Side-chain preferences of a nanobody designed against Shewanella TonB

The target was the energy transducer TonB from Shewanella, possibly a single domain of it: MLKQPAMKISASELSRYWLPVSDSYQFEIDESLPAKGYVEARYLIDSEGRVHKVTFTSMTDPQWGEVVREMLAQYQYTPSAYNTKLIPVWVSNEFTLTK

The starting nanobody, numbered sequentially along its chain like the target, was: QVQLQESGGGLVQAGGSLRLSCAASGGTFNLNVMGWFRQAPGKEREFVAASNWFLGSTYYADSVRGRFTISRDNAKNTVYLEMNSLKPEDTAVYYCAATRTISLRGDRPEDYDFWGQGTQVTVSS

All structures and outcomes described here were predicted by computer, and none was measured.

The first mutant carried N52S, in CDR2 of the nanobody, where the asparagine had no consistent contact with TonB. It ranked about level with the starting design, which remained the incumbent, or best design so far. The mutant could not be placed on the target with confidence, so little could be learned about the serine.

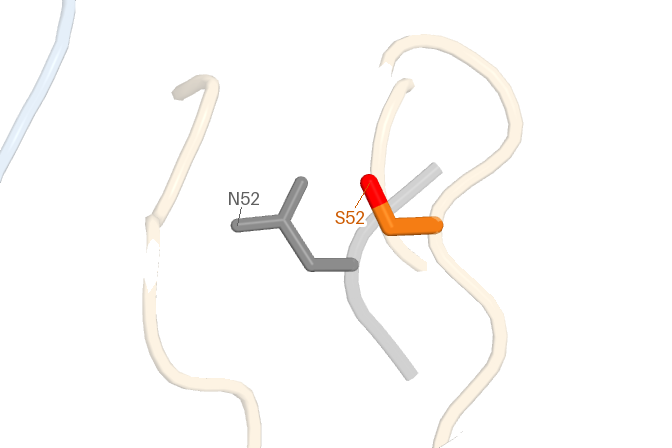
N52S, with the old side chain in gray and the new in orange; target residues, blue in these close-ups, are too distant to appear here. Each close-up shows one of several predicted models, with close polar atoms joined by dashes; the text follows the consensus of the predictions, so the two can differ.

S103W replaced a CDR3 serine that formed a hydrogen bond with T98 of the target. The mutant was a poorer predicted binder and was set aside. Its binding mode was uncertain, but a bulky indole may have been hard to accommodate where a small hydroxyl had met the target's strand.

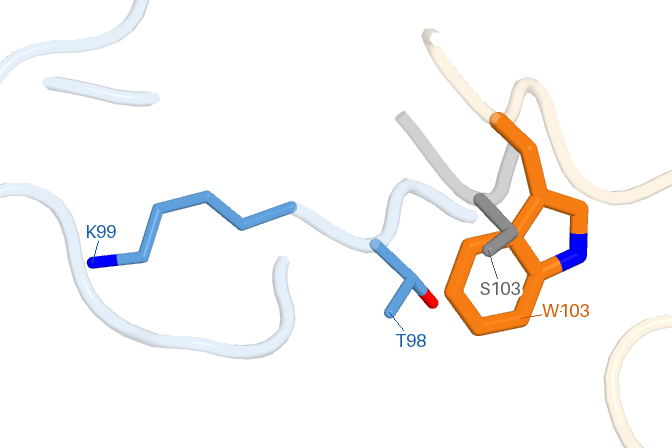
S103W beside target residues T98 and K99.

In CDR2, L55R put arginine in place of a leucine that rested against the target's F27. It ranked worse than the incumbent, and no reliable complex emerged. A charged guanidinium group is costly to bury, which probably made it a poor partner for this hydrophobic part of TonB.

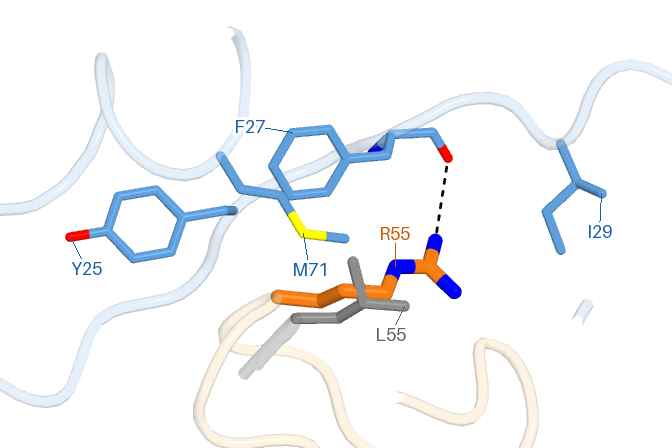
L55R with Y25, F27, I29 and M71 of the target.

F54L altered the neighboring CDR2 residue, whose ring lay against V68 and M71 of a target helix and F95 of a target strand. Predicted binding was poorer, and the phenylalanine stayed. The mutant's position on TonB was unresolved, although leucine plausibly lacked the reach and flat surface needed to bridge helix and strand.

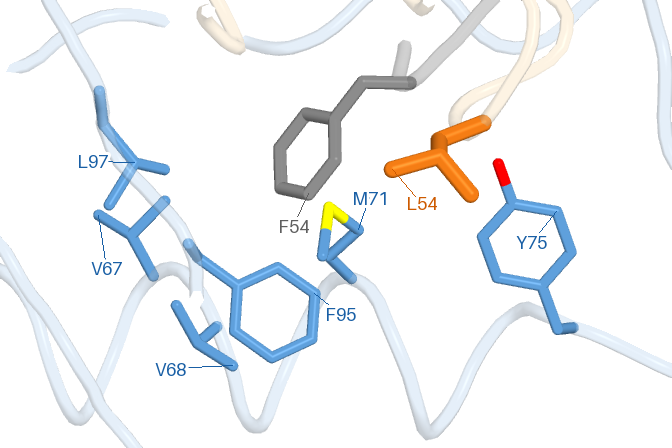
F54L among target residues V67, V68, M71, Y75, F95 and L97.

W53L exchanged a CDR2 tryptophan that touched P20 and Y75 of the target. This mutant ranked better and became the incumbent. The leucine kept the contact with P20 and gave up Y75, while the nanobody's N30 and framework residue N74 gained hydrogen bonds to the target backbone at E94 and P20, respectively. The smaller side chain may have allowed the surrounding loops to settle more closely against TonB.

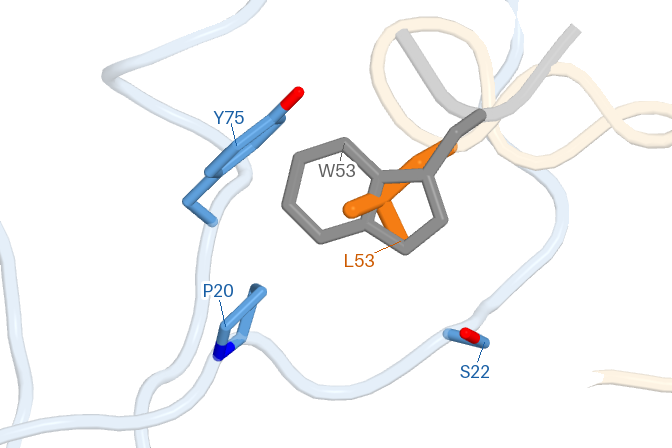
W53L near P20, S22 and Y75 of the target.

On this background came L55W, at a CDR2 leucine that now contacted the target's M71. The result was a far better predicted binder, which took over as the incumbent. The tryptophan spread across target residues F27, I29, W64, V67 and M71, and its broad indole appeared to fill a hydrophobic hollow between loop and helix that leucine had only partly occupied. The nanobody's L53, F54 and N74 also gained contacts with target S22, L97 and P20, respectively. Meanwhile, its T101 drew away from target L97 and T98, and its R108 lost a hydrogen bond to the backbone of target K99, losses that the gains seemed to outweigh.

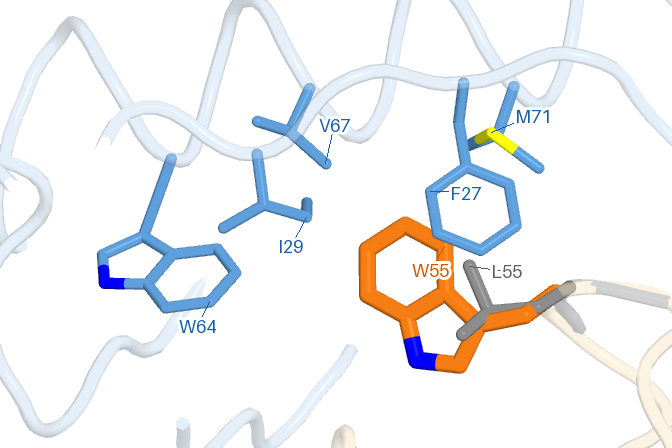
L55W with target residues F27, I29, W64, V67 and M71.

D111I changed a CDR3 aspartate that made no persistent contact with the target. The mutant ranked far worse and was discarded. Isoleucine did not engage TonB either; the nanobody's T101 regained target T98, and its N74 no longer leaned on target P20. These small shifts did not explain the result. The aspartate may have helped to hold CDR3 in shape.

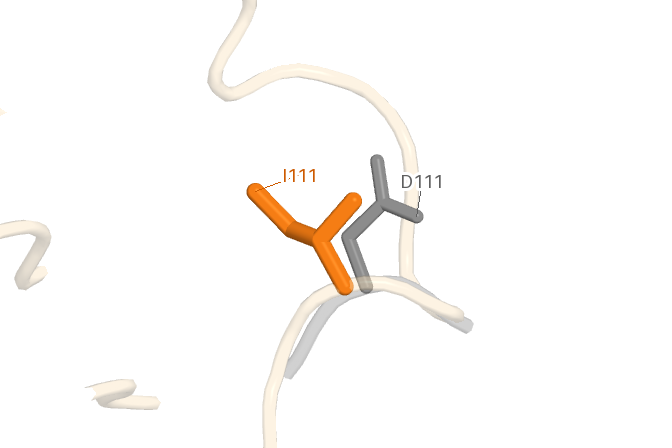
D111I, with no target residue near enough to be shown.

In CDR1, F29Y added a hydroxyl to a ring that sat against A11 and S12 of the target. The ranking was essentially unchanged, and the incumbent was retained with its phenylalanine. Tyrosine met the same helical residues, suggesting that the ring made the contact and the hydroxyl neither helped nor interfered.

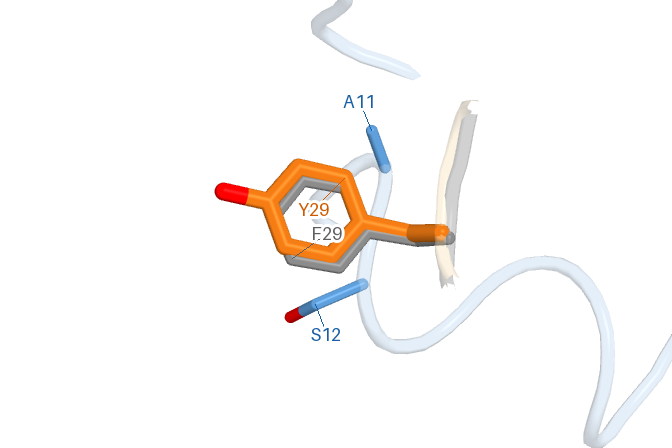
F29Y against A11 and S12 of the target.

W55G removed the CDR2 side chain that covered target F27, I29, W64, V67 and M71. This was a far poorer predicted binder, so tryptophan was kept. Glycine made only a main-chain hydrogen bond with target Y25. The nanobody's F54 lost target V68 and L97, and its N30 lost the hydrogen bond to target E94. Added contacts from T101 and I102 in CDR3 did not compensate. The indole thus seemed both to fill its own hollow and to steady the adjacent ring.

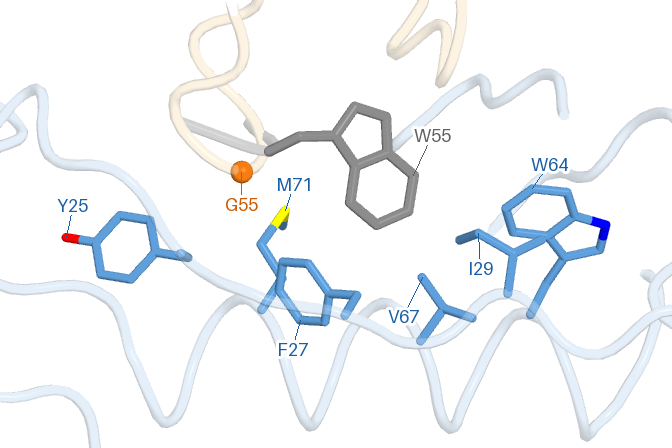
W55G with Y25, F27, I29, W64, V67 and M71 of the target.

S57T added a methyl group to a CDR2 serine that had no regular partner on TonB. It ranked better and was carried forward as the new incumbent. The threonine reached the target's F27, which the nanobody's W55 also touched. The extra methyl probably extended the hydrophobic contact around that ring without sacrificing the hydroxyl.

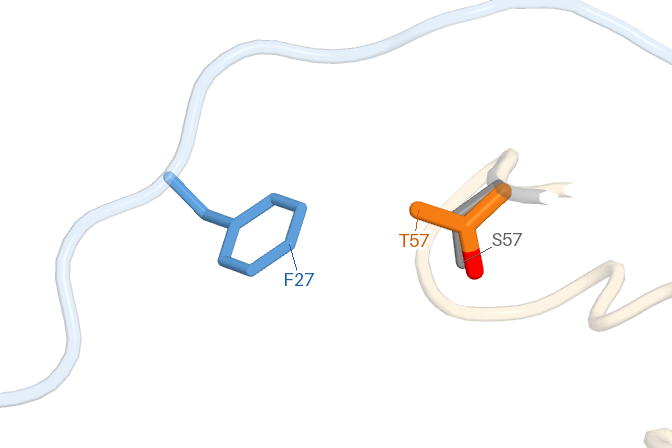
S57T next to the target's F27.

F54P replaced the CDR2 phenylalanine, which by then contacted target V68, M71, F95 and L97 and made a hydrogen bond to target Y75 through its own backbone. The mutant ranked far worse than the incumbent and was dropped. Proline retained only M71. The nanobody's W55 lost target I29 and W64, and its N30 lost the bond to target E94, although its T101 and I102 picked up contacts. Proline is short, restricts the main chain and has no amide hydrogen to donate, so it probably both vacated the pocket and distorted the loop.

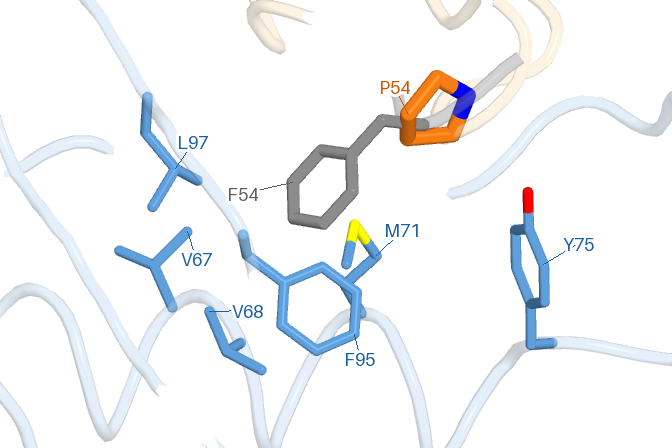
F54P amid target residues V67, V68, M71, Y75, F95 and L97.

I102L substituted an isomer for a CDR3 isoleucine that lay against target F95 and L97 and formed backbone-to-backbone hydrogen bonds with target T96 and T98. Predicted binding was far poorer, and the edit was not kept. No dependable arrangement of the complex was found. Because β-branched residues favor an extended backbone, isoleucine may have supported pairing with the target's strand in a way that leucine could not, besides fitting the neighboring side chains differently.

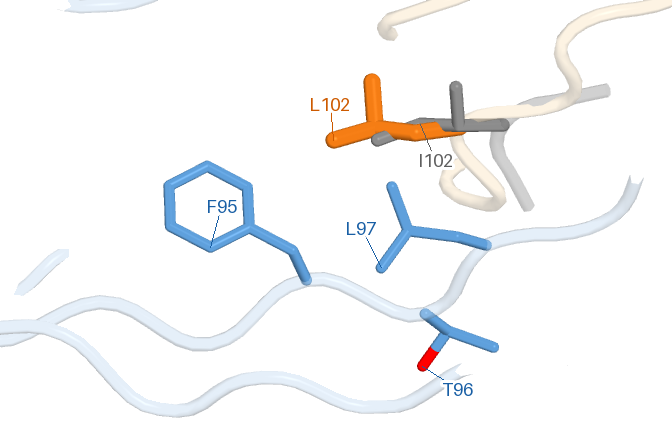
I102L alongside F95, T96 and L97 of the target.

L53R introduced a positive charge at the CDR2 leucine that touched the target's S22. It ranked far worse, leaving the incumbent in place, and its placement on TonB was unclear. Since leucine had also outranked tryptophan here, the site appeared to favor a compact nonpolar side chain over a larger or charged one.

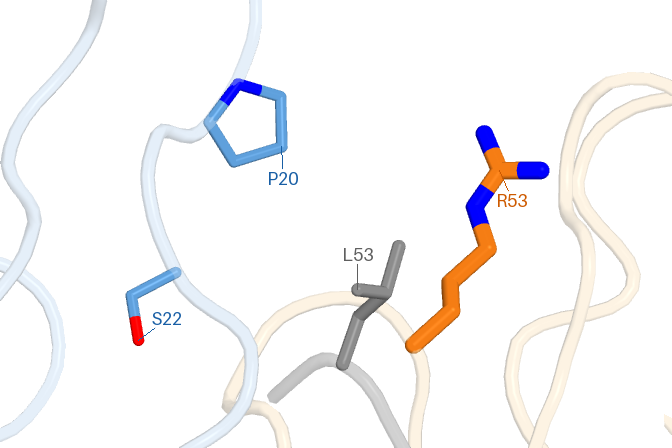
L53R near target residues P20 and S22.

With F54I, a branched aliphatic group replaced the CDR2 ring that bridged target V68, M71, F95 and L97, at the residue whose backbone bonded to target Y75. The mutant was a far poorer predicted binder and was rejected. The prediction did not settle on a binding mode. As with leucine, hydrophobicity alone seemed insufficient without the length and planarity of the ring.

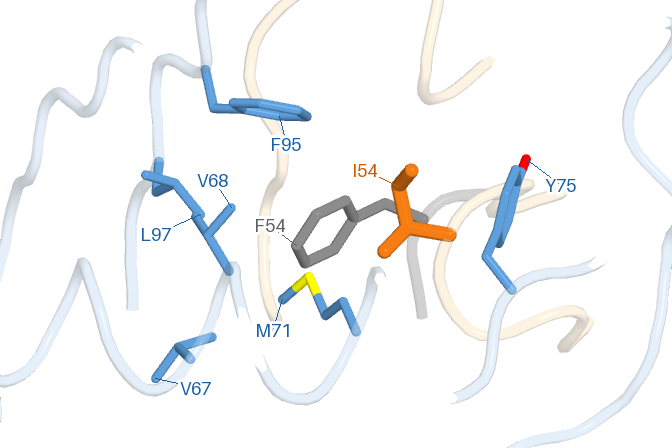
F54I with V67, V68, M71, Y75, F95 and L97 of the target.

F54Y added a hydroxyl to the same ring, where phenylalanine met target V68, M71, F95 and L97. This mutant ranked far worse, and the incumbent stood. Tyrosine still touched M71 and F95 but lost V68, L97 and the backbone hydrogen bond to target Y75. CDR2 appeared to shift: its L53, W55 and G56 formed new main-chain hydrogen bonds with target Y75, Y25 and S24, respectively, while its W55 left target W64 and its T57 left target F27. The pocket probably could not accommodate a polar tip, and the added hydrogen bonds did not make up for the disturbed packing.

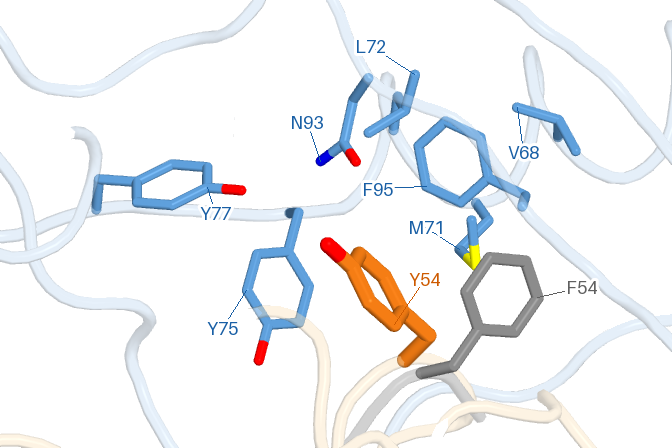
F54Y among target residues V68, M71, L72, Y75, Y77, N93 and F95.

T101E altered a CDR3 threonine that only grazed T96 and T98 of the target. It proved a far poorer predicted binder and was not adopted. The complex was too uncertain to interpret, and such light contacts did not account for the size of the drop. A longer, charged residue without β-branching may have unsettled the strand pairing of the nanobody's adjacent I102.

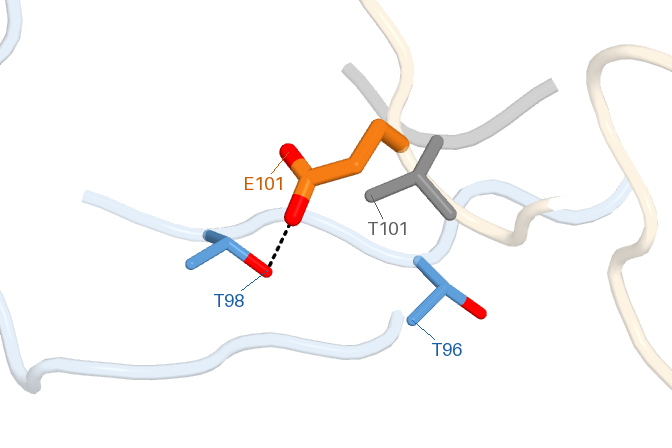
T101E beside T96 and T98 of the target.

W55L restored the original CDR2 leucine in place of the tryptophan spanning target F27, I29, W64, V67 and M71. The reversion ranked far worse, and tryptophan remained. Leucine reached only M71. The nanobody's F54 lost target L97 and its bond to target Y75, and its N74 lost packing against target P20. Its L53 now bonded to target Y75 and its T101 returned to target L97 and T98, without offsetting the loss. This supported the inference that the hollow required a large hydrophobic surface, even with threonine at nanobody position 57.

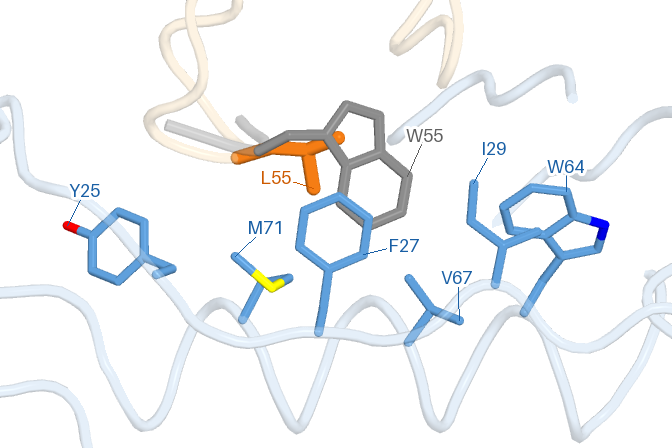
W55L with target residues Y25, F27, I29, W64, V67 and M71.

F54L was then tested in the current incumbent, where the CDR2 ring contacted target V68, M71, F95 and L97 and the backbone bonded to target Y75. Predicted binding was far poorer, and the mutant was discarded. Once more its position on the target could not be established. The edits accepted nearby had apparently not relieved the need for phenylalanine.

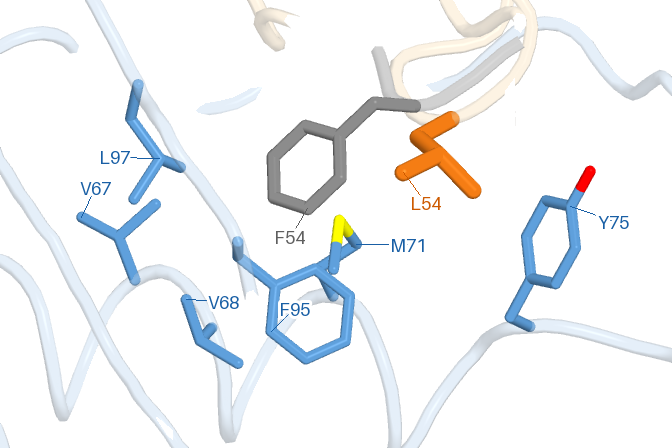
F54L in the edited CDR2, with V67, V68, M71, Y75, F95 and L97 of the target.

G56Y placed an aromatic side chain on a CDR2 glycine that brushed target D23, S24 and Y25. It ranked far worse and was not retained, and no trustworthy complex was obtained. There may have been no room for a ring so close to the target's loop, or CDR2 may have needed a backbone conformation that glycine adopts most readily.

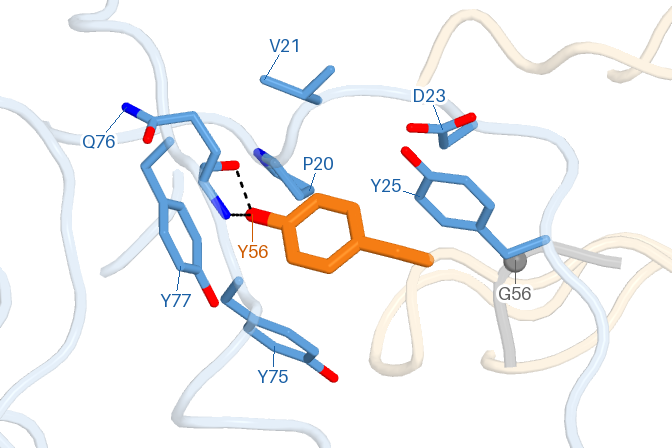
G56Y with target residues P20, V21, D23, Y25, Y75, Q76 and Y77.

The best design overall carried W53L+L55W+S57T, ranked far better than the starting nanobody and had a confidently predicted interface. Its sequence was: QVQLQESGGGLVQAGGSLRLSCAASGGTFNLNVMGWFRQAPGKEREFVAASNLFWGTTYYADSVRGRFTISRDNAKNTVYLEMNSLKPEDTAVYYCAATRTISLRGDRPEDYDFWGQGTQVTVSS

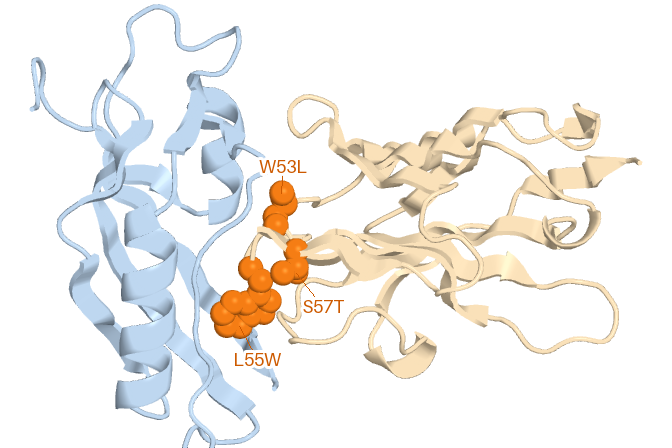
The final complex, with TonB in pale blue, the nanobody in pale orange and the side chains that differ from the start as orange spheres.

Taken together, the predictions favored a binder that filled the hydrophobic surface of TonB with adjacent aromatic residues in CDR2. Nanobody position 54 called for phenylalanine against target V68, M71, F95 and L97; leucine, isoleucine, proline and tyrosine all ranked worse. Position 55 called for tryptophan across target F27, I29, W64, V67 and M71, in preference to leucine, glycine or arginine. Around this pair, the predictions favored compact residues in the nanobody: leucine at 53, glycine at 56 and threonine at 57, which added to the contact with target F27.

The other main anchor was the pairing of CDR3 with the target backbone at T96 and T98, through the nanobody's I102 and L104. Isoleucine was preferred to leucine at 102, and the small polar T101 and S103 to the glutamate and tryptophan tried in their places. At the periphery, nanobody position 29 accepted phenylalanine or tyrosine against target A11 and S12. The nanobody's N30 and N74 supplied hydrogen bonds, although they, like L104, were never varied. The predictions argued against arginine at nanobody positions 53 and 55, against a hydroxyl on the ring at 54, against bulk at 56 and 103, and against assuming that a residue away from the interface, such as the nanobody's D111, could be replaced freely.